Side-chain substitutions in a nanobody against the PUA domain of glutamate 5-kinase 2

The site on the PUA domain of Bacillus subtilis glutamate 5-kinase 2 posed a mixed chemical problem. A binder had to cover aliphatic side chains on the target's strands, pair with exposed backbone groups, and accommodate the charged loops beside them. All structures and outcomes described here were computed, and none was tested in the laboratory.

Target sequence: EGEMILSDDCSRKITNGQSSLYLDGVQKIKGKFKSGSVVRLMDSKGTEIGLGIVNYSSVQLQEPEKKKELTNRALID

Starting nanobody sequence: QVQLVESVGGLVQPGDSLRLSCAASGPTSSIYATAWFRQVPGKEREFVSHIKWDGRTHYADSVEGRFTISRDSAKRTVYLQMNTLAPEDTAAYYCAALEPIPGGGPGILRDLSWGQGTLVTVSS

Computed backbone of the complex, before any changes:
Amino acid sequence: EGEMILSDDCSRKITNGQSSLYLDGVQKIKGKFKSGSVVRLMDSKGTEIGLGIVNYSSVQLQEPEKKKELTNRALID
Amino acid sequence: QVQLVESVGGLVQPGDSLRLSCAASGPTSSIYATAWFRQVPGKEREFVSHIKWDGRTHYADSVEGRFTISRDSAKRTVYLQMNTLAPEDTAAYYCAALEPIPGGGPGILRDLSWGQGTLVTVSS
Repeated sequence: EGEMILSDDCSRKITNGQSSLYLDGVQKIKGKFKSGSVVRLMDSKGTEIGLGIVNYSSVQLQEPEKKKELTNRALID
Repeated sequence: QVQLVESVGGLVQPGDSLRLSCAASGPTSSIYATAWFRQVPGKEREFVSHIKWDGRTHYADSVEGRFTISRDSAKRTVYLQMNTLAPEDTAAYYCAALEPIPGGGPGILRDLSWGQGTLVTVSS
């Protein structure tokens, strides 16, 4: 099971229902996961804020070409 | 409180099929998705499949084409049909109900309930 560590601003917006998760809000990806997996969403302190069904694999999220492609795409369903 | 009860697993041979069920009781109206996970002792729990409230499904690459997740809403039961089983599929299988976190952003879920786990063994 994988994890995504989110920026403080992103964590607050998501927790308050103000935004979807976009790649610019992801600080770090831990573990390996496939698209469609349930992934833990963590704040910068390592506290779990929730779970997400991811639209992309951990490999896809770390590819330079995909980062440009995914700029405007929500990462969770 | 939502409770999930999984079917009994089994010992099968490579190439065999087995169907698991996950029956829900209690207030299930908030469930966004029901997911199957599996775990081999000493390894991390692995996503297998999920089915969303609208019937859309998704599978891990390792099982796609061999496993089928489905739902019988009248029985409040989610099934995992496992075909062409291989020794690599040996694991404890868990179902989980996932619901939106109240006040959270779109798609932000929490685990509402887990099944007890059921062992599937595929002989080598």

Residues are numbered sequentially along each chain, not by an antibody scheme. At the start, the nanobody's F37 and L98 lay against target V38, its Y32, H50 and L109 against target I53, and its I108 against target I14 and I76. Binder K52 and D61 formed salt bridges with target D77 and K34, respectively. Each mutant was made from, and compared with, the best design up to that point, called the parent.

(1) G104→Q, in CDR3, made predicted binding much weaker. The glycine had only grazed target I14, T15 and G17, around the end of a helix, and the mutant could not be placed reliably on the target. Glutamine may have been too long for the space there.

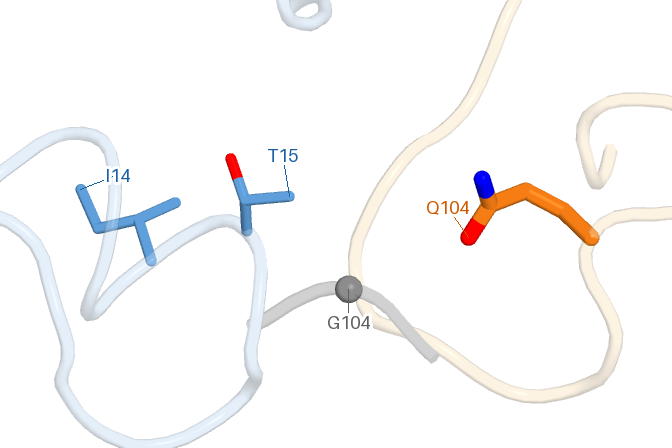
G104→Q overlaid on the parent's pose near target I14 and T15, with the old side chain in gray, the new one in orange and target residues in blue. Dashes in these pictures mark polar contacts in a single prediction; the discussion ignores those that don't recur across predictions.

(2) H58→N, in CDR2, was predicted to be beneficial. Histidine had rested against target S35 and G36 and hydrogen-bonded to the S35 backbone. Asparagine kept only the G36 contact, while binder P106 gained one with target S20. The smaller amide may have suited this edge of the site, although the local contacts did not explain the gain. N58 was carried forward.

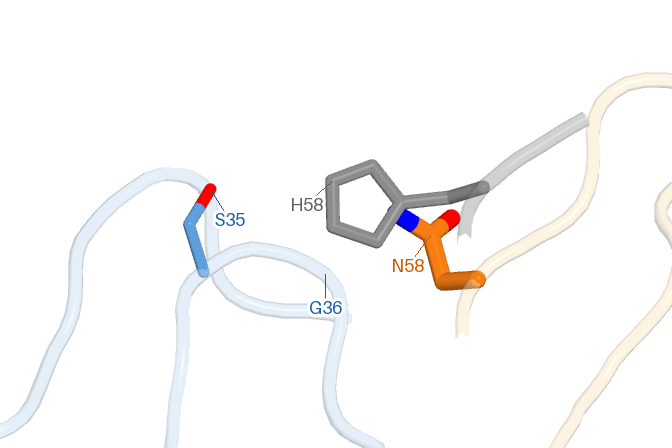
H58→N beside target S35 and G36.

(3) With L98→I in CDR3, the nanobody was far less likely to bind, by the model. Leucine had leaned on target V38, and the mutant had no dependable binding arrangement. Isoleucine is equally hydrophobic but branches nearer the backbone, so shape probably mattered here.

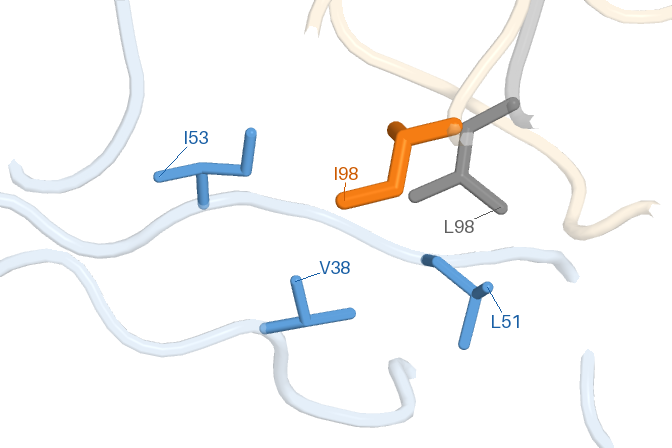
L98→I with target V38, L51 and I53.

(4) G107→Q, also in CDR3, was predicted to be strongly deleterious. Glycine had sat lightly against target L51, G52, I76 and D77, whereas the mutant's position was uncertain. A side chain could have crowded these neighbors or disfavored a backbone conformation that glycine adopts easily.

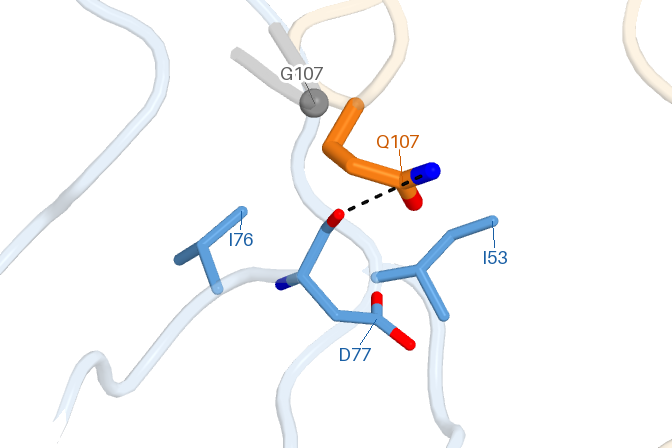
G107→Q near target I53, I76 and D77.

(5) Predicted binding was much weaker with G107→H. Histidine went beyond glycine's faint contacts, lying against target I76 and D77 and forming a backbone hydrogen bond with target I53. However, the backbone bonds from binder G103 to target G17 and from binder G105 to target I14 disappeared, as did the contact of binder P106 with target S20. Making room for the ring seemed to have displaced the preceding stretch of loop.

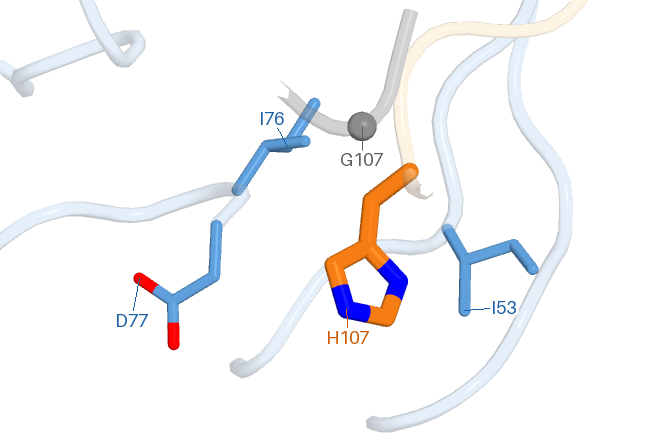
G107→H with target I53, I76 and D77.

(6) G105→L left the nanobody much less likely to bind, by the model. Leucine preserved glycine's backbone hydrogen bond with target I14 and reached target S20, which binder P106 no longer touched. An unfavorable approach between binder E46 and target E1 also vanished. These changes did not readily explain so large a loss, though leucine may have strained this glycine-rich part of CDR3.

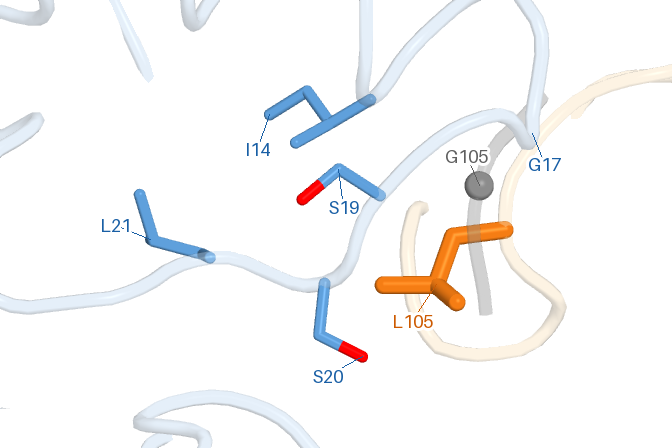
G105→L among target I14, G17, S19, S20 and L21.

(7) L109→M weakened predicted binding sharply. This CDR3 leucine had paired its backbone with target L51 and nestled its side chain against target L51 and I53. With methionine, no trustworthy complex emerged. An unbranched, more flexible chain may have filled that spot less well, despite being nonpolar.

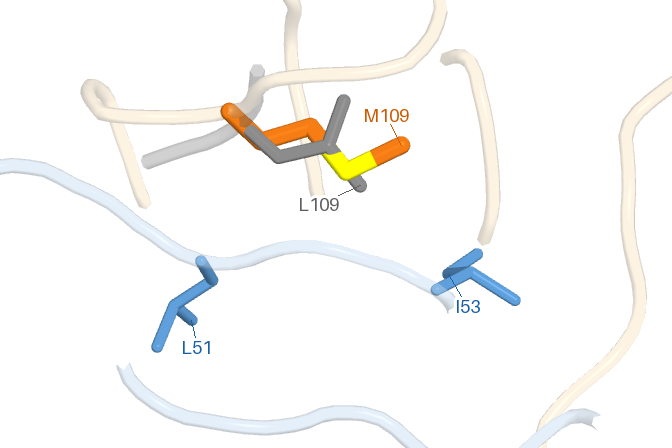
L109→M beside target L51 and I53.

(8) Y32→F, in CDR1, was predicted to be highly deleterious. Tyrosine had lain against target I53, and the mutant had no well-defined placement. Since only the hydroxyl was removed, the result suggested a polar role for that group, perhaps involving nearby target D77.

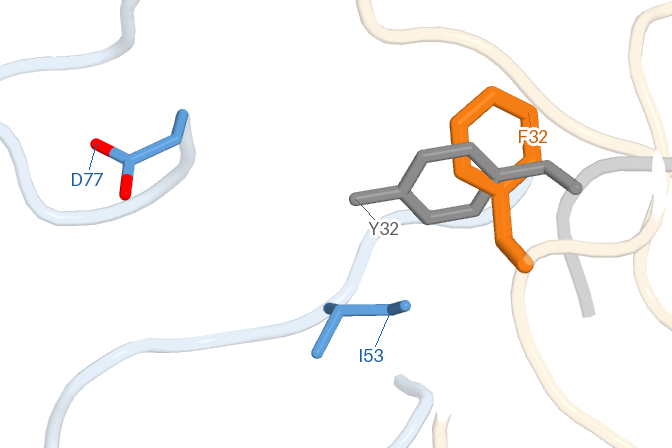
Y32→F with target I53 and D77.

(9) G107→R made binding far less likely, by the model. Glycine's light contact with target L51, G52, I76 and D77 gave way to an uncertain complex. Arginine could in principle have paired with the aspartate, but the cost of fitting it into the loop probably outweighed any attraction.

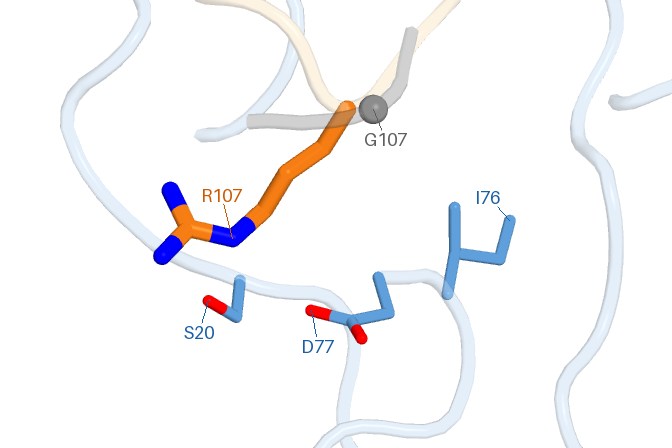
G107→R near target S20, I76 and D77.

(10) For R56→L, in CDR2, predicted binding was weaker. Arginine had just reached target D77, and leucine made no lasting contact. Binder N58 gained a hydrogen bond to the target S35 backbone, and binder I108 exchanged target I76 for target L41. Positive charge near the aspartate may have helped even without a salt bridge, though the shift of I108 could also have contributed.

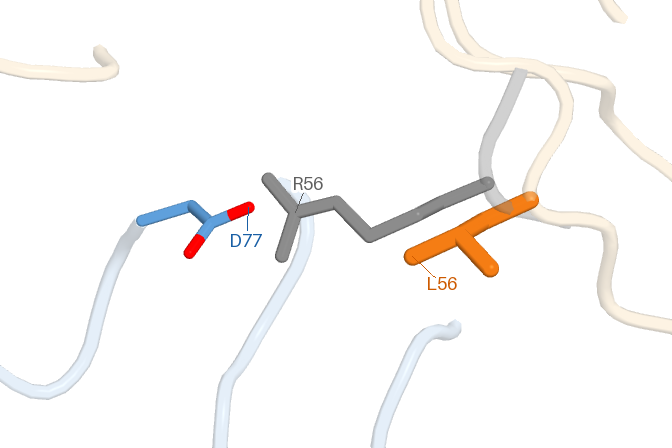
R56→L near target D77.

(11) G107→N was predicted to be severely deleterious. Where glycine had skimmed the target's strand at L51 and G52 and its loop at I76 and D77, asparagine gave no reliable fit. It is fairly small and often substitutes for glycine in turns, so the result pointed toward a shortage of space.

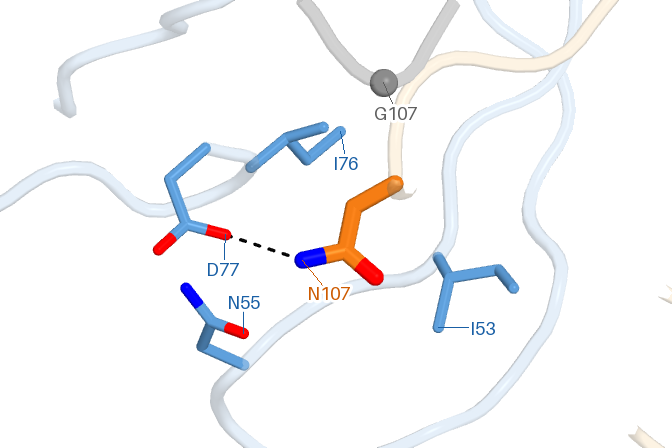
G107→N with target I53, N55, I76 and D77.

(12) Y59→W, in CDR2, made predicted binding stronger. Tyrosine had only brushed target K34, whereas tryptophan lay against it and hydrogen-bonded to it through the binder's backbone. Binder N58 also bonded to that lysine, binder L98 reached target L51, and the repulsive approach of binder E46 to target E1 was gone. The salt bridges from binder D61 and E64 to target K34 were lost. The broad indole plausibly gave the lysine's hydrocarbon stem a better surface, while exposed salt bridges often contribute little. W59 joined N58 in the parent.

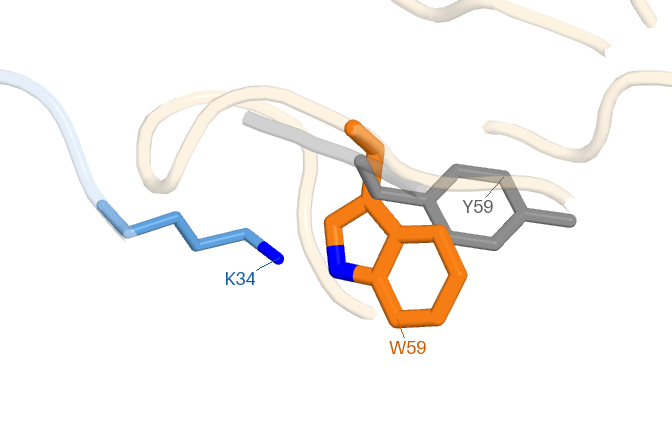
Y59→W beside target K34.

(13) After L109→Q, the nanobody was much less likely to bind, by the model. Leucine had covered target L51 and I53, and the mutant found no convincing position. Glutamine lacks leucine's forked nonpolar tip and would have brought an amide against hydrocarbon, probably a poor exchange.

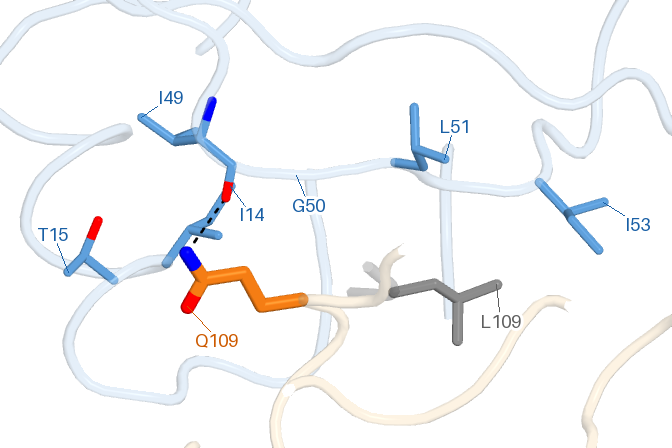
L109→Q among target I14, T15, I49, G50, L51 and I53.

(14) G107→M gave far weaker predicted binding. Unlike glycine, methionine made substantial contact with target S19, S20, I76 and D77, but the backbone hydrogen bond between binder G105 and target I14 was lost. As with histidine, added contact came with damage elsewhere in the loop. Polar, charged, aromatic and nonpolar replacements had all fared badly, suggesting that bulk itself was the difficulty.

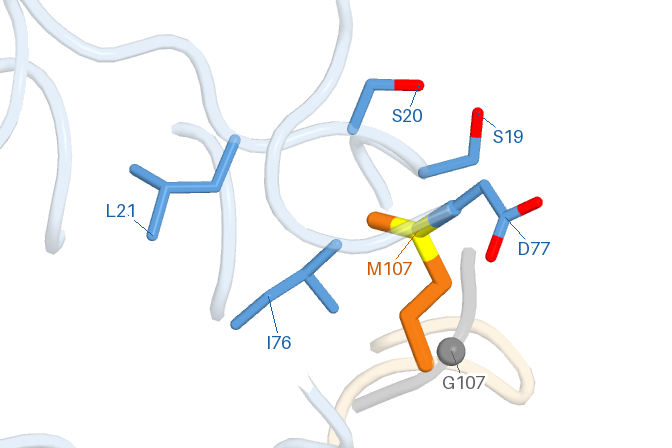
G107→M with target S19, S20, L21, I76 and D77.

(15) L109→I was predicted to be strongly deleterious. Leucine had gripped target L51 and I53, yet its isomer could not be positioned with confidence. Together with methionine and glutamine, this implied a need for leucine's particular shape, perhaps to fit while keeping its backbone paired with target L51.

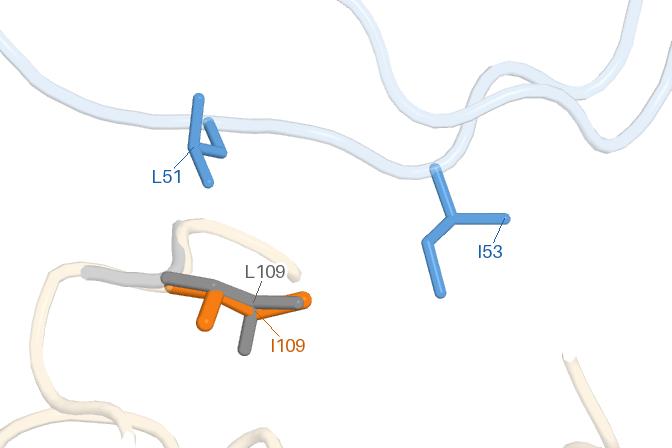
L109→I beside target L51 and I53.

(16) With G104→A, the nanobody was more likely to bind, by the model. Alanine touched target I14, T15 and G17 as lightly as glycine had, and binder P106 regained its lapsed contact with target S20. A methyl group may have steadied the loop while fitting a space too small for glutamine. A104 was kept.

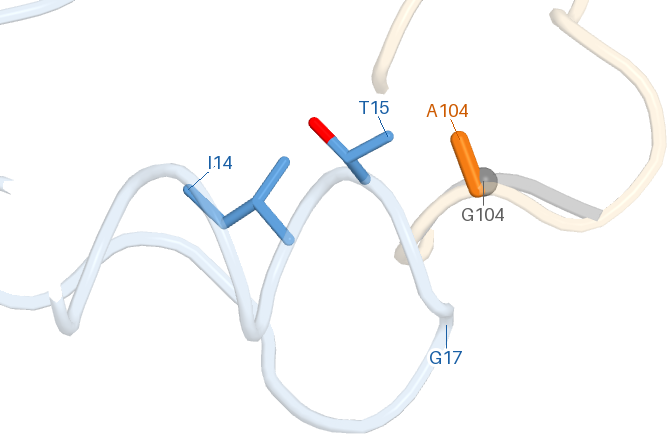
G104→A near target I14, T15 and G17.

The best design carried H58→N + Y59→W + G104→A, and its predicted binding was much stronger than that of the starting nanobody. Its interface was modelled with confidence and included a hydrogen bond from binder Y32 to target D77, consistent with a role for the tyrosine hydroxyl.

Final nanobody sequence: QVQLVESVGGLVQPGDSLRLSCAASGPTSSIYATAWFRQVPGKEREFVSHIKWDGRTNWADSVEGRFTISRDSAKRTVYLQMNTLAPEDTAAYYCAALEPIPGAGPGILRDLSWGQGTLVTVSS

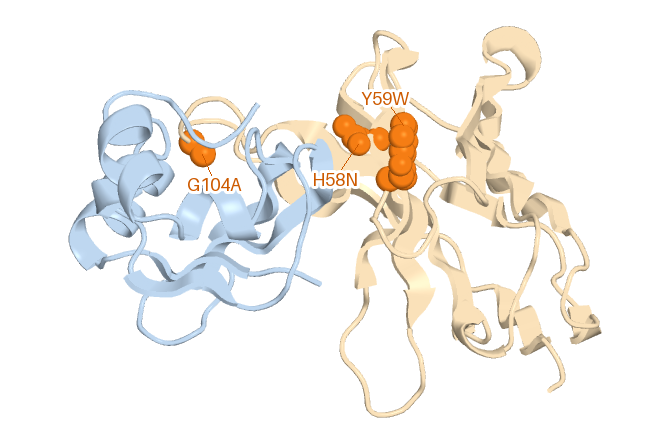
The final complex, with the target in pale blue, the nanobody in pale orange and the side chains that differ from the start as orange spheres.

Against this target, the predictions favored closely matched hydrophobic shapes over target V38, L51 and I53: leucine at binder positions 98 and 109, and tyrosine at 32. Even conservative substitutions at these positions were costly. Binder F37, F47, H50 and I108 also covered the target's aliphatic surface, and binder K52 paired with target D77, but none of these was varied.

Along the rim, the predictions favored asparagine at binder position 58 and tryptophan at 59, both engaging target K34, and arginine over leucine at 56, near target D77. In CDR3 they favored alanine at 104 and glycine at 105 and 107, with the loop's backbone bonded to target I14, G17 and L51. Larger side chains at those positions were the thing to avoid, even when they added contacts of their own.